A proline on an exposed loop of the target, an MxaD family protein from Mycobacteriaceae, stands at the edge of this binding site. Beside it lies a helix whose leucines, alanines and valine form a nonpolar strip, rimmed by many arginines and a few aspartates.

Target sequence: MADVSRSRRIAAGPEAIWAVLADFGSLSRWADGVDHSCLLNAEKAGRGVGLARRVQADRDAIVETITVFDAPRHLAYEIEGLPRGFAVTNRWDLRPDRDDTTTVTLTSTVTTHRRLLRSVAERALAALMARRSDALLHSLDRALGGQP

The starting design is a 93-residue minibinder that faces this surface with its first two helices.

Starting sequence: SSPVSRRLKKQAQKFALKFDKLVREHIKIGAQYLALAIAGDKKAAKIAKEIFEYIRDAYELLMYLKEKLGIKVKAKKAYLKFKKEYKAFEKSQ

Co-folded model of the target and the binder:
């Protein structure tokens, strides 16, 4: 198992940030590199856990399903459609700071079912996820009025 | 691109190149067991099947990393040869 985290201080309260993240089907409106996103089960909108979105990013067609929905602090989801044999989850943690800022941490967890090559394979995919997580944090900051 | 983005990409490329090397080493081991399986060794046939399956999954990840990171993958020729030979053996059983 490999965990990688990226963090960014965002000049907004956790409720404002949460409103962007929790609008789960609207990822493509703020996340650079996401061509399209939509809810797969809109009847569950506002319920949290089990809500799923389809995300098209370049050649990737992925499905993300909420597993943790603890407003306004913790959002987690499983990611499907990545290379076979890997389980990937993302977790957002919002920690309020002084001065109406929030430290936003995005953690990706990569697990493989195969024992052989596990450590190197997990690290390789986790390093890619770290770059994606940094881009998401930058896009989120910009969506909340941060620097370009 | 930002300095942070370039640094994270270079780190990912480094791990992806290490992974390419390990995949190539395991293909060599799989080919050895496949040769024994072709010669009639039933225990080697079971091992060759197990190696083929995890190499297939590993190669899929390696191709994804190539697409995302632009690395040169050296495992392709060896993998395609191993896959072709394993599939021919599997069909003959």

All structures and outcomes here are computed rather than measured, with each variant judged on its predicted interface. Each step applies one or more swaps to the current lead, meaning the best design so far.

## Step 1: Y64I+E67W

Versus the starting design, the Y64I+E67W variant is predicted to be the weaker binder. On the binder's second helix, Tyr64 hydrogen-bonds to target Asp60 and rests against target Leu82, Pro83 and Leu128, while Glu67 forms a salt bridge with target Arg59. Isoleucine cannot make the hydrogen bond, and tryptophan has no charge. Either loss could matter, but the variant cannot be placed reliably on the target, so its contacts are unknown.

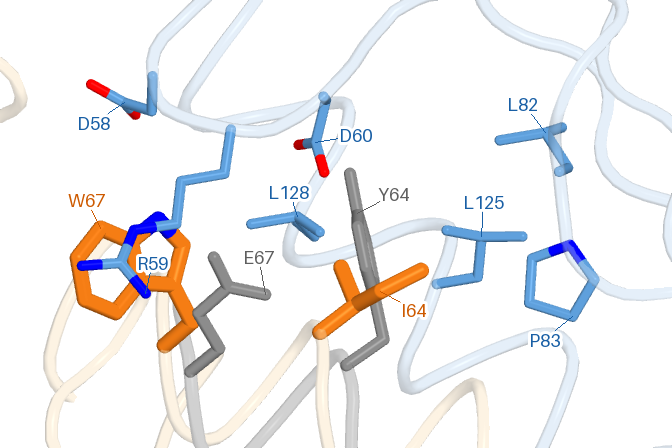
Y64I+E67W near target Arg59, Asp60, Pro83 and Leu128, with old side chains in gray, new ones in orange and target residues in blue. In every panel, a dashed line is a polar contact in that particular model; the text follows the consensus of the predictions, so the two can differ.

## Step 2: E53Y+Y64R

E53Y+Y64R is expected to make the design bind the target worse. Binder Glu53, also on the second helix, only grazes target Arg114, so Tyr64 has more to lose. No dependable bound model emerges. An arginine may be a poor substitute for a ring lying among the target's Leu82, Pro83 and Leu128, although this step does not separate the swaps.

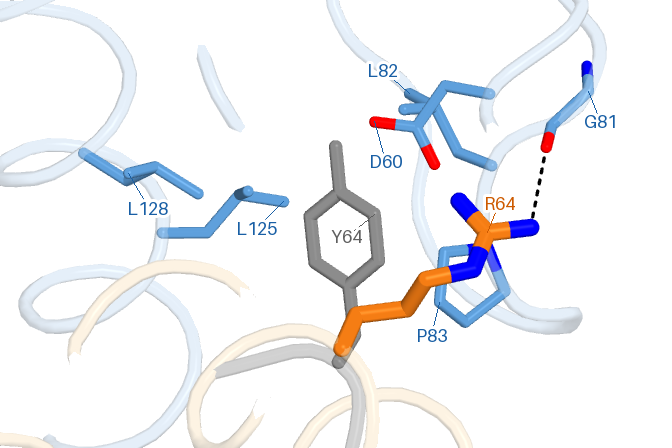
Y64R beside target Asp60, Leu82, Pro83 and Leu128.

## Step 3: E60H

Predicted binding after E60H remains comparable, and the swap is not kept. Binder Glu60 lies against target Pro83 and pairs with target Arg84. Histidine gives up the salt bridge and only brushes the proline, which suggests that these contacts add little on balance.

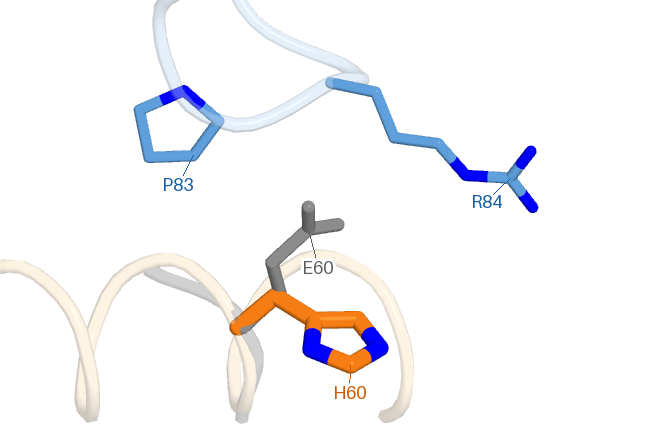
E60H next to target Pro83 and Arg84.

## Step 4: A12L+A16G

Against the current lead, the A12L+A16G variant is modelled as a far weaker binder. Both alanines belong to the binder's first helix, where Ala12 sits against target Ala127 and Ala16 lightly touches target Ala124. The variant has no convincing bound position. Leucine may crowd the closely spaced helices, and glycine may make the binder's helix less stable.

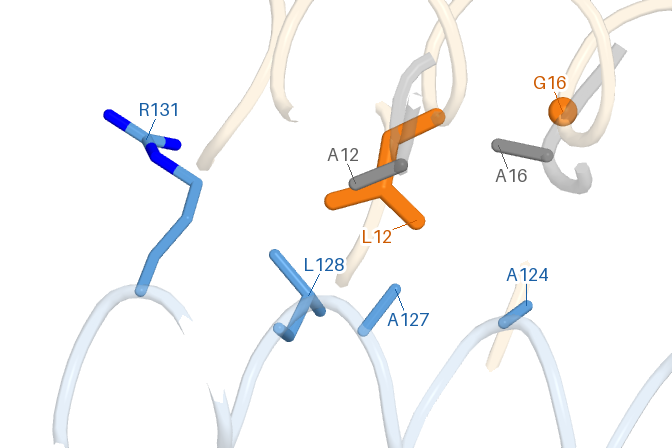
A12L+A16G facing target Ala124, Ala127, Leu128 and Arg131.

## Step 5: D57Y+Y64I

D57Y+Y64I is predicted to make the design bind much worse. Binder Asp57, on the second helix, forms salt bridges with target Arg84 and Arg114. The swaps remove that charge along with the ring and hydroxyl of binder Tyr64, and the resulting complex is too uncertain to read. Every variant lacking Tyr64 has now fallen behind, which points to its importance, though it has always changed together with another residue.

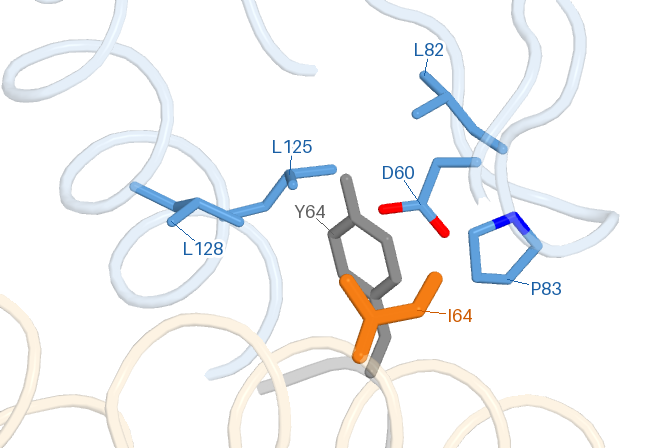
Y64I among target Asp60, Leu82, Pro83, Leu125 and Leu128.

## Step 6: L8I+Y54F

Computed binding after L8I+Y54F deteriorates sharply. Leu8, on the binder's first helix, lies against target Arg131 and Asp134. Tyr54, on the second, covers Arg114, Leu116 and Leu117 in a target loop. Both swaps look mild, yet no trustworthy complex results. Isoleucine branches close to the backbone and suits a helix less well than leucine, and phenylalanine lacks the hydroxyl, but the contacts do not explain so large a drop.

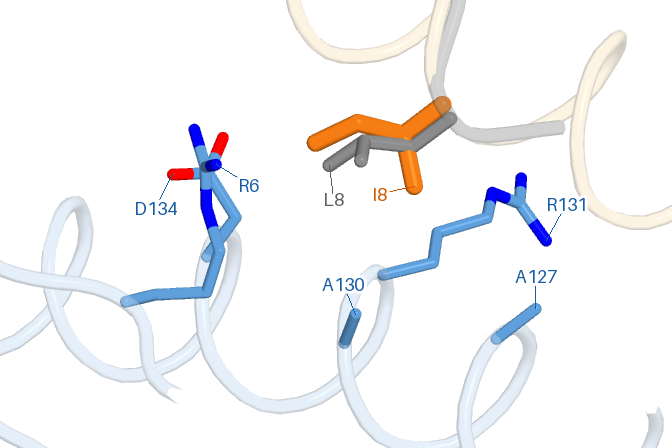
L8I near target Arg6, Ala130, Arg131 and Asp134.

## Step 7: A12W

Compared with the current lead, the A12W variant is expected to be a much weaker binder. This time binder Ala12 changes alone, and the design again finds no reliable seat on the target. The likely reason is space: a methyl group fits against target Ala127, whereas an indole ring would hold the helices apart. That reading also fits the leucine in step 4.

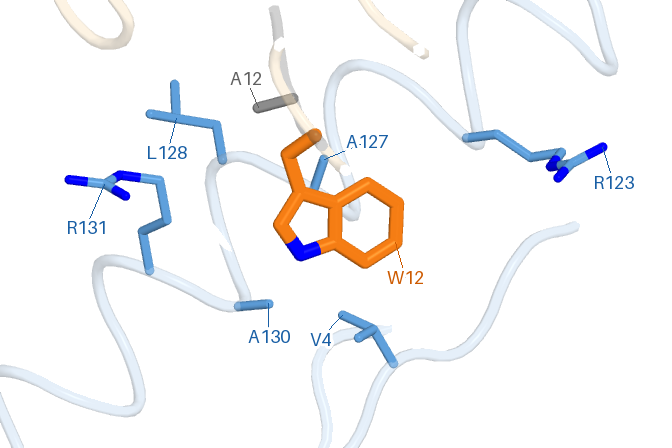
A12W opposite target Arg123, Ala127, Leu128 and Arg131.

## Step 8: E67D

E67D makes no clear difference to predicted binding and is not carried forward. The binder's shorter aspartate still pairs with target Arg59 and still sits near the like charge of target Asp58. Attraction and repulsion appear to balance much as before.

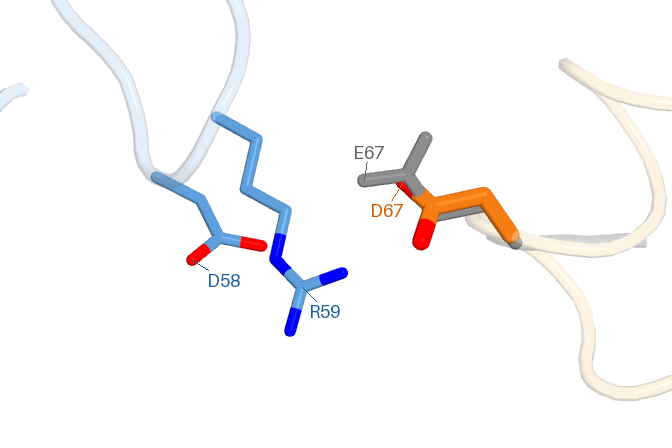
E67D alongside target Asp58 and Arg59.

## Step 9: E53D

Modelled binding after E53D stays about level, so the starting design remains the current lead. Binder Glu53 has only a glancing contact with target Arg114, and aspartate keeps no consistent contact at all. There seems to be little to lose by shortening this acid.

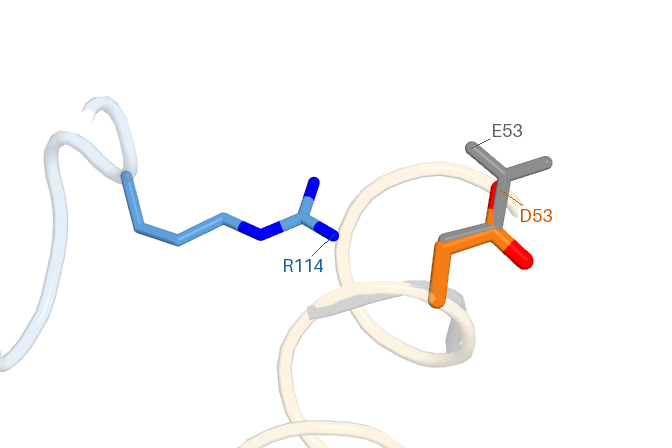
E53D near target Arg114.

## Step 10: F19L

Versus the current lead, the F19L variant is predicted to be the stronger binder, and it takes over. Phe19, on the binder's first helix, meets target Val120 and Ala121, and leucine keeps the same partners. A smaller aliphatic side chain may settle more easily against these short nonpolar residues. The gain comes even though binder Asp57 loses its salt bridge to target Arg84 and binder Glu60 comes away from target Pro83.

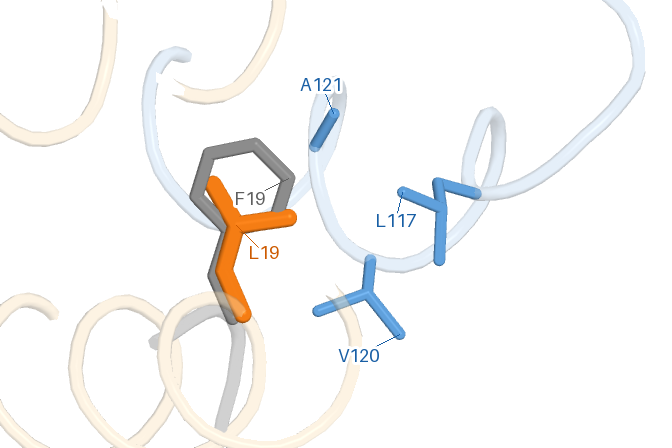
F19L against target Leu117, Val120 and Ala121.

## Step 11: L8M

L8M is expected to make the design bind worse, so Leu8 stays. In the current lead this leucine touches target Arg6, Ala130, Arg131 and Asp134. Methionine reaches the same residues, so the contacts leave the decline unexplained. One possibility is that its more flexible chain costs more to hold in place.

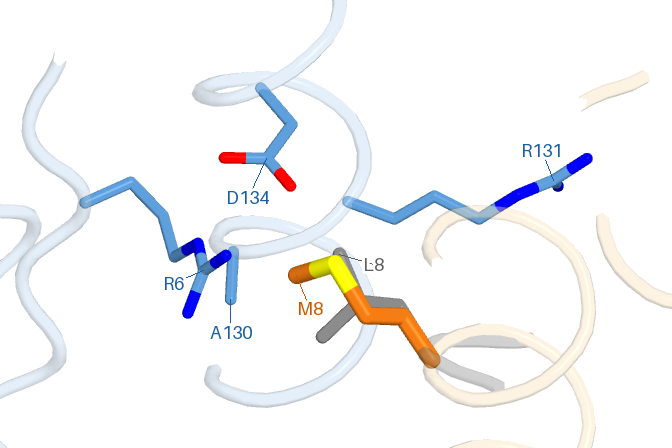
L8M surrounded by target Arg6, Ala130, Arg131 and Asp134.

## Step 12: L61W

Predicted binding after L61W falls steeply. Leu61, on the binder's second helix, fills a nonpolar hollow between loop and helix, lined by target Pro83, Phe86, Ala121 and Leu125. With tryptophan there is no credible bound arrangement. The ring is hydrophobic enough for the site but is probably too large for it.

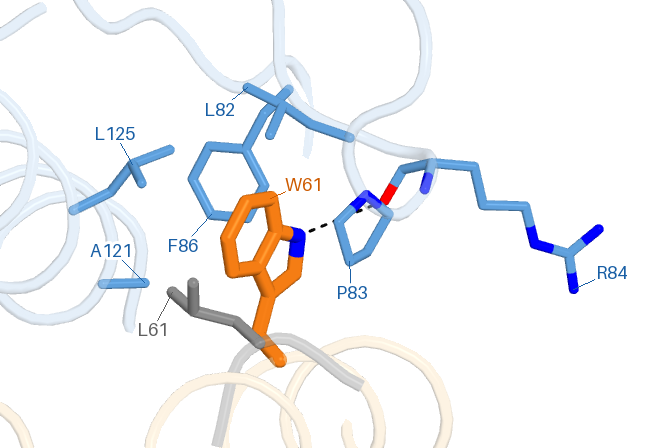
L61W among target Pro83, Phe86, Ala121 and Leu125.

## Step 13: V23I+Y54R

Next to the current lead, the V23I+Y54R variant is modelled as the weaker binder. At position 23 of the binder's first helix, valine and isoleucine both merely skim target Leu117. Binder Arg54 lies against target Arg114 and Leu116, as the tyrosine does in the current lead. The partners are unchanged, but a positive charge beside an arginine-rich loop is a plausible cost, although neither swap is tested alone.

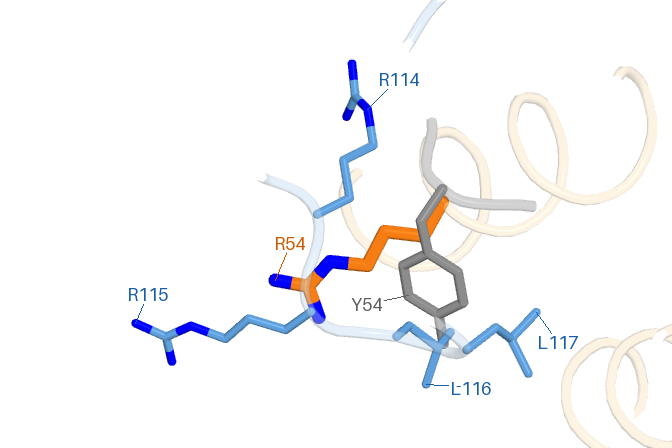
Y54R beside target Arg114, Arg115, Leu116 and Leu117.

## Step 14: E53Y

E53Y is predicted to make the design bind better, and it joins F19L in the current lead. Just before this swap, binder Glu53 is modelled in a salt bridge with target Arg114, which tyrosine hardly touches. The contacts therefore do not account for the gain. The result does suggest that Y64R was the harmful swap in step 2, though that variant still carried Phe19.

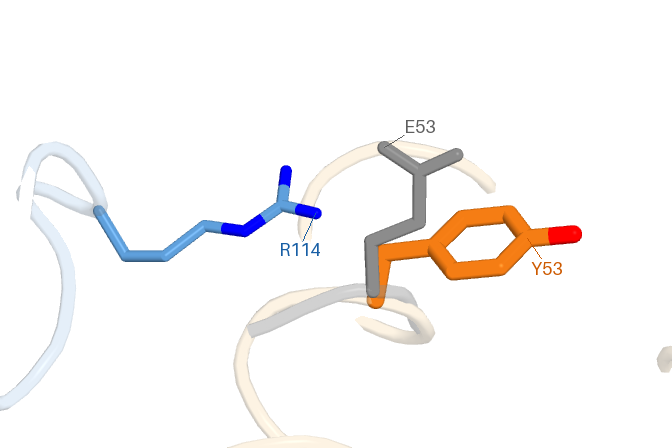
E53Y next to target Arg114.

## Step 15: I51Y+Y54V

Computed binding after I51Y+Y54V improves greatly, and both swaps are kept. On the binder's second helix, Ile51 scarcely reaches target Leu116, whereas Tyr51 packs against it. Binder Val54 keeps the old tyrosine's contacts with target Arg114 and Leu116 and trades target Arg115 for Leu117. Elsewhere, binder Leu19 loses contact with target Leu117, and binder His26 with target Leu116. Moving the aromatic ring about one helical turn may match the loop's shape better, but the credit belongs to the pair.

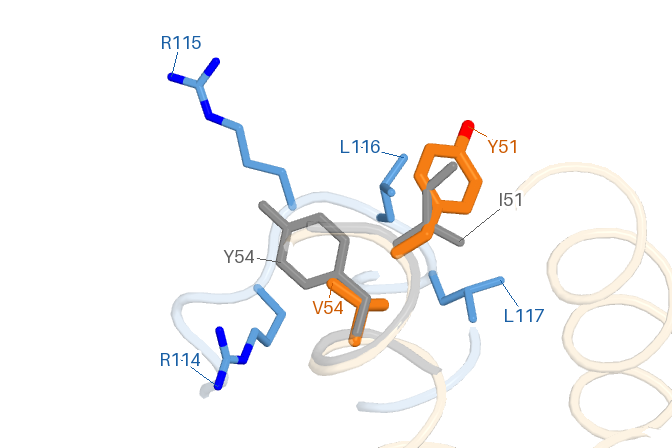
I51Y+Y54V along target Arg114, Arg115, Leu116 and Leu117.

## Step 16: L22A+V54A

Versus the current lead, the L22A+V54A variant is expected to be the stronger binder, and it is carried forward. Leu22, on the binder's first helix, presses on target Leu117 and Val120, which alanine only brushes. Binder Ala54 stays against target Arg114 and Leu116 but lets go of Leu117.

Farther off, binder Phe15 gains contact with target Ala127, binder Leu19 reaches target Ala124, and binder Glu50 forms a salt bridge with target Arg115. Binder Ser5 loses its hydrogen bonding to target Arg131, and binder Lys18 leaves target Val120. Together, the smaller side chains may let the binder settle closer along the target helix.

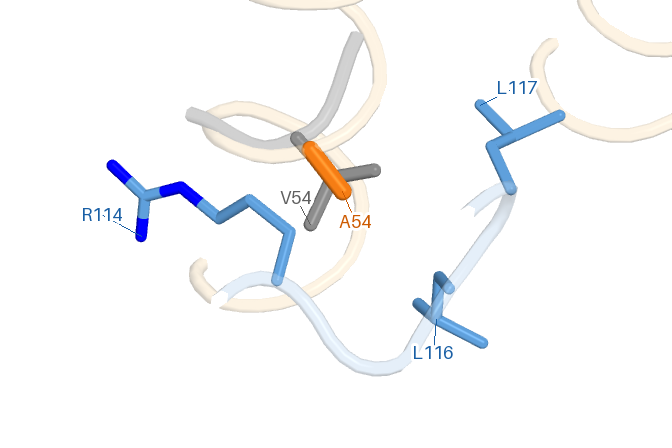
V54A facing target Arg114, Leu116 and Leu117.

## The final design and what the target wants

The best design overall comes from step 16 and carries F19L+L22A+I51Y+E53Y+Y54A. It is predicted to bind far better than the start, and its interface is modelled with confidence.

Final sequence: SSPVSRRLKKQAQKFALKLDKAVREHIKIGAQYLALAIAGDKKAAKIAKEYFYAIRDAYELLMYLKEKLGIKVKAKKAYLKFKKEYKAFEKSQ

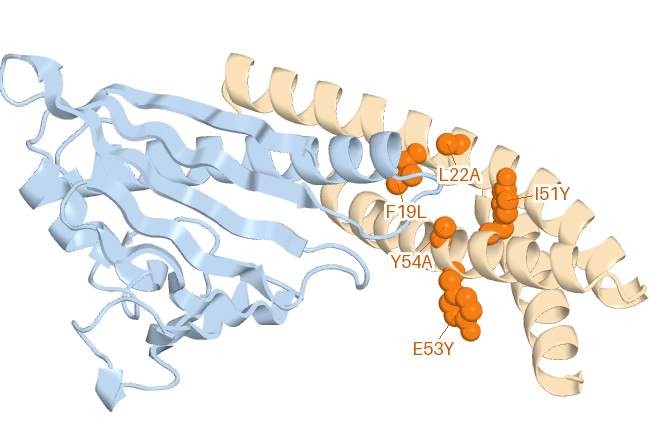
The final complex, with the target in pale blue, the binder in pale orange and side chains that differ from the start as orange spheres.

The predictions favor closely fitted nonpolar side chains along the target helix: leucine at binder positions 8, 19 and 61, and alanine at 12. Binder Phe15, Leu65 and Leu69 complete this surface, though they are never varied. Tyrosine appears preferred at binder position 64, where it combines packing with hydrogen bonds to target Asp60 and, in the final model, Arg132.

Around target Leu116 and Leu117, the favored arrangement is a tyrosine at binder position 51 with small residues at 22 and 54, on the evidence of paired swaps. Tyrosine also helps at binder position 53, for no evident reason. Binder Glu50, Asp57 and Glu60 pair with the target's rim arginines, and binder Lys68 with target Asp60, but some salt bridges to the rim can be lost with no net predicted cost.

The predictions argue most clearly against bulky rings at binder positions 12 and 61. They also disfavor replacing Leu8 and, less directly, removing Tyr64 or putting a positive charge at binder position 54.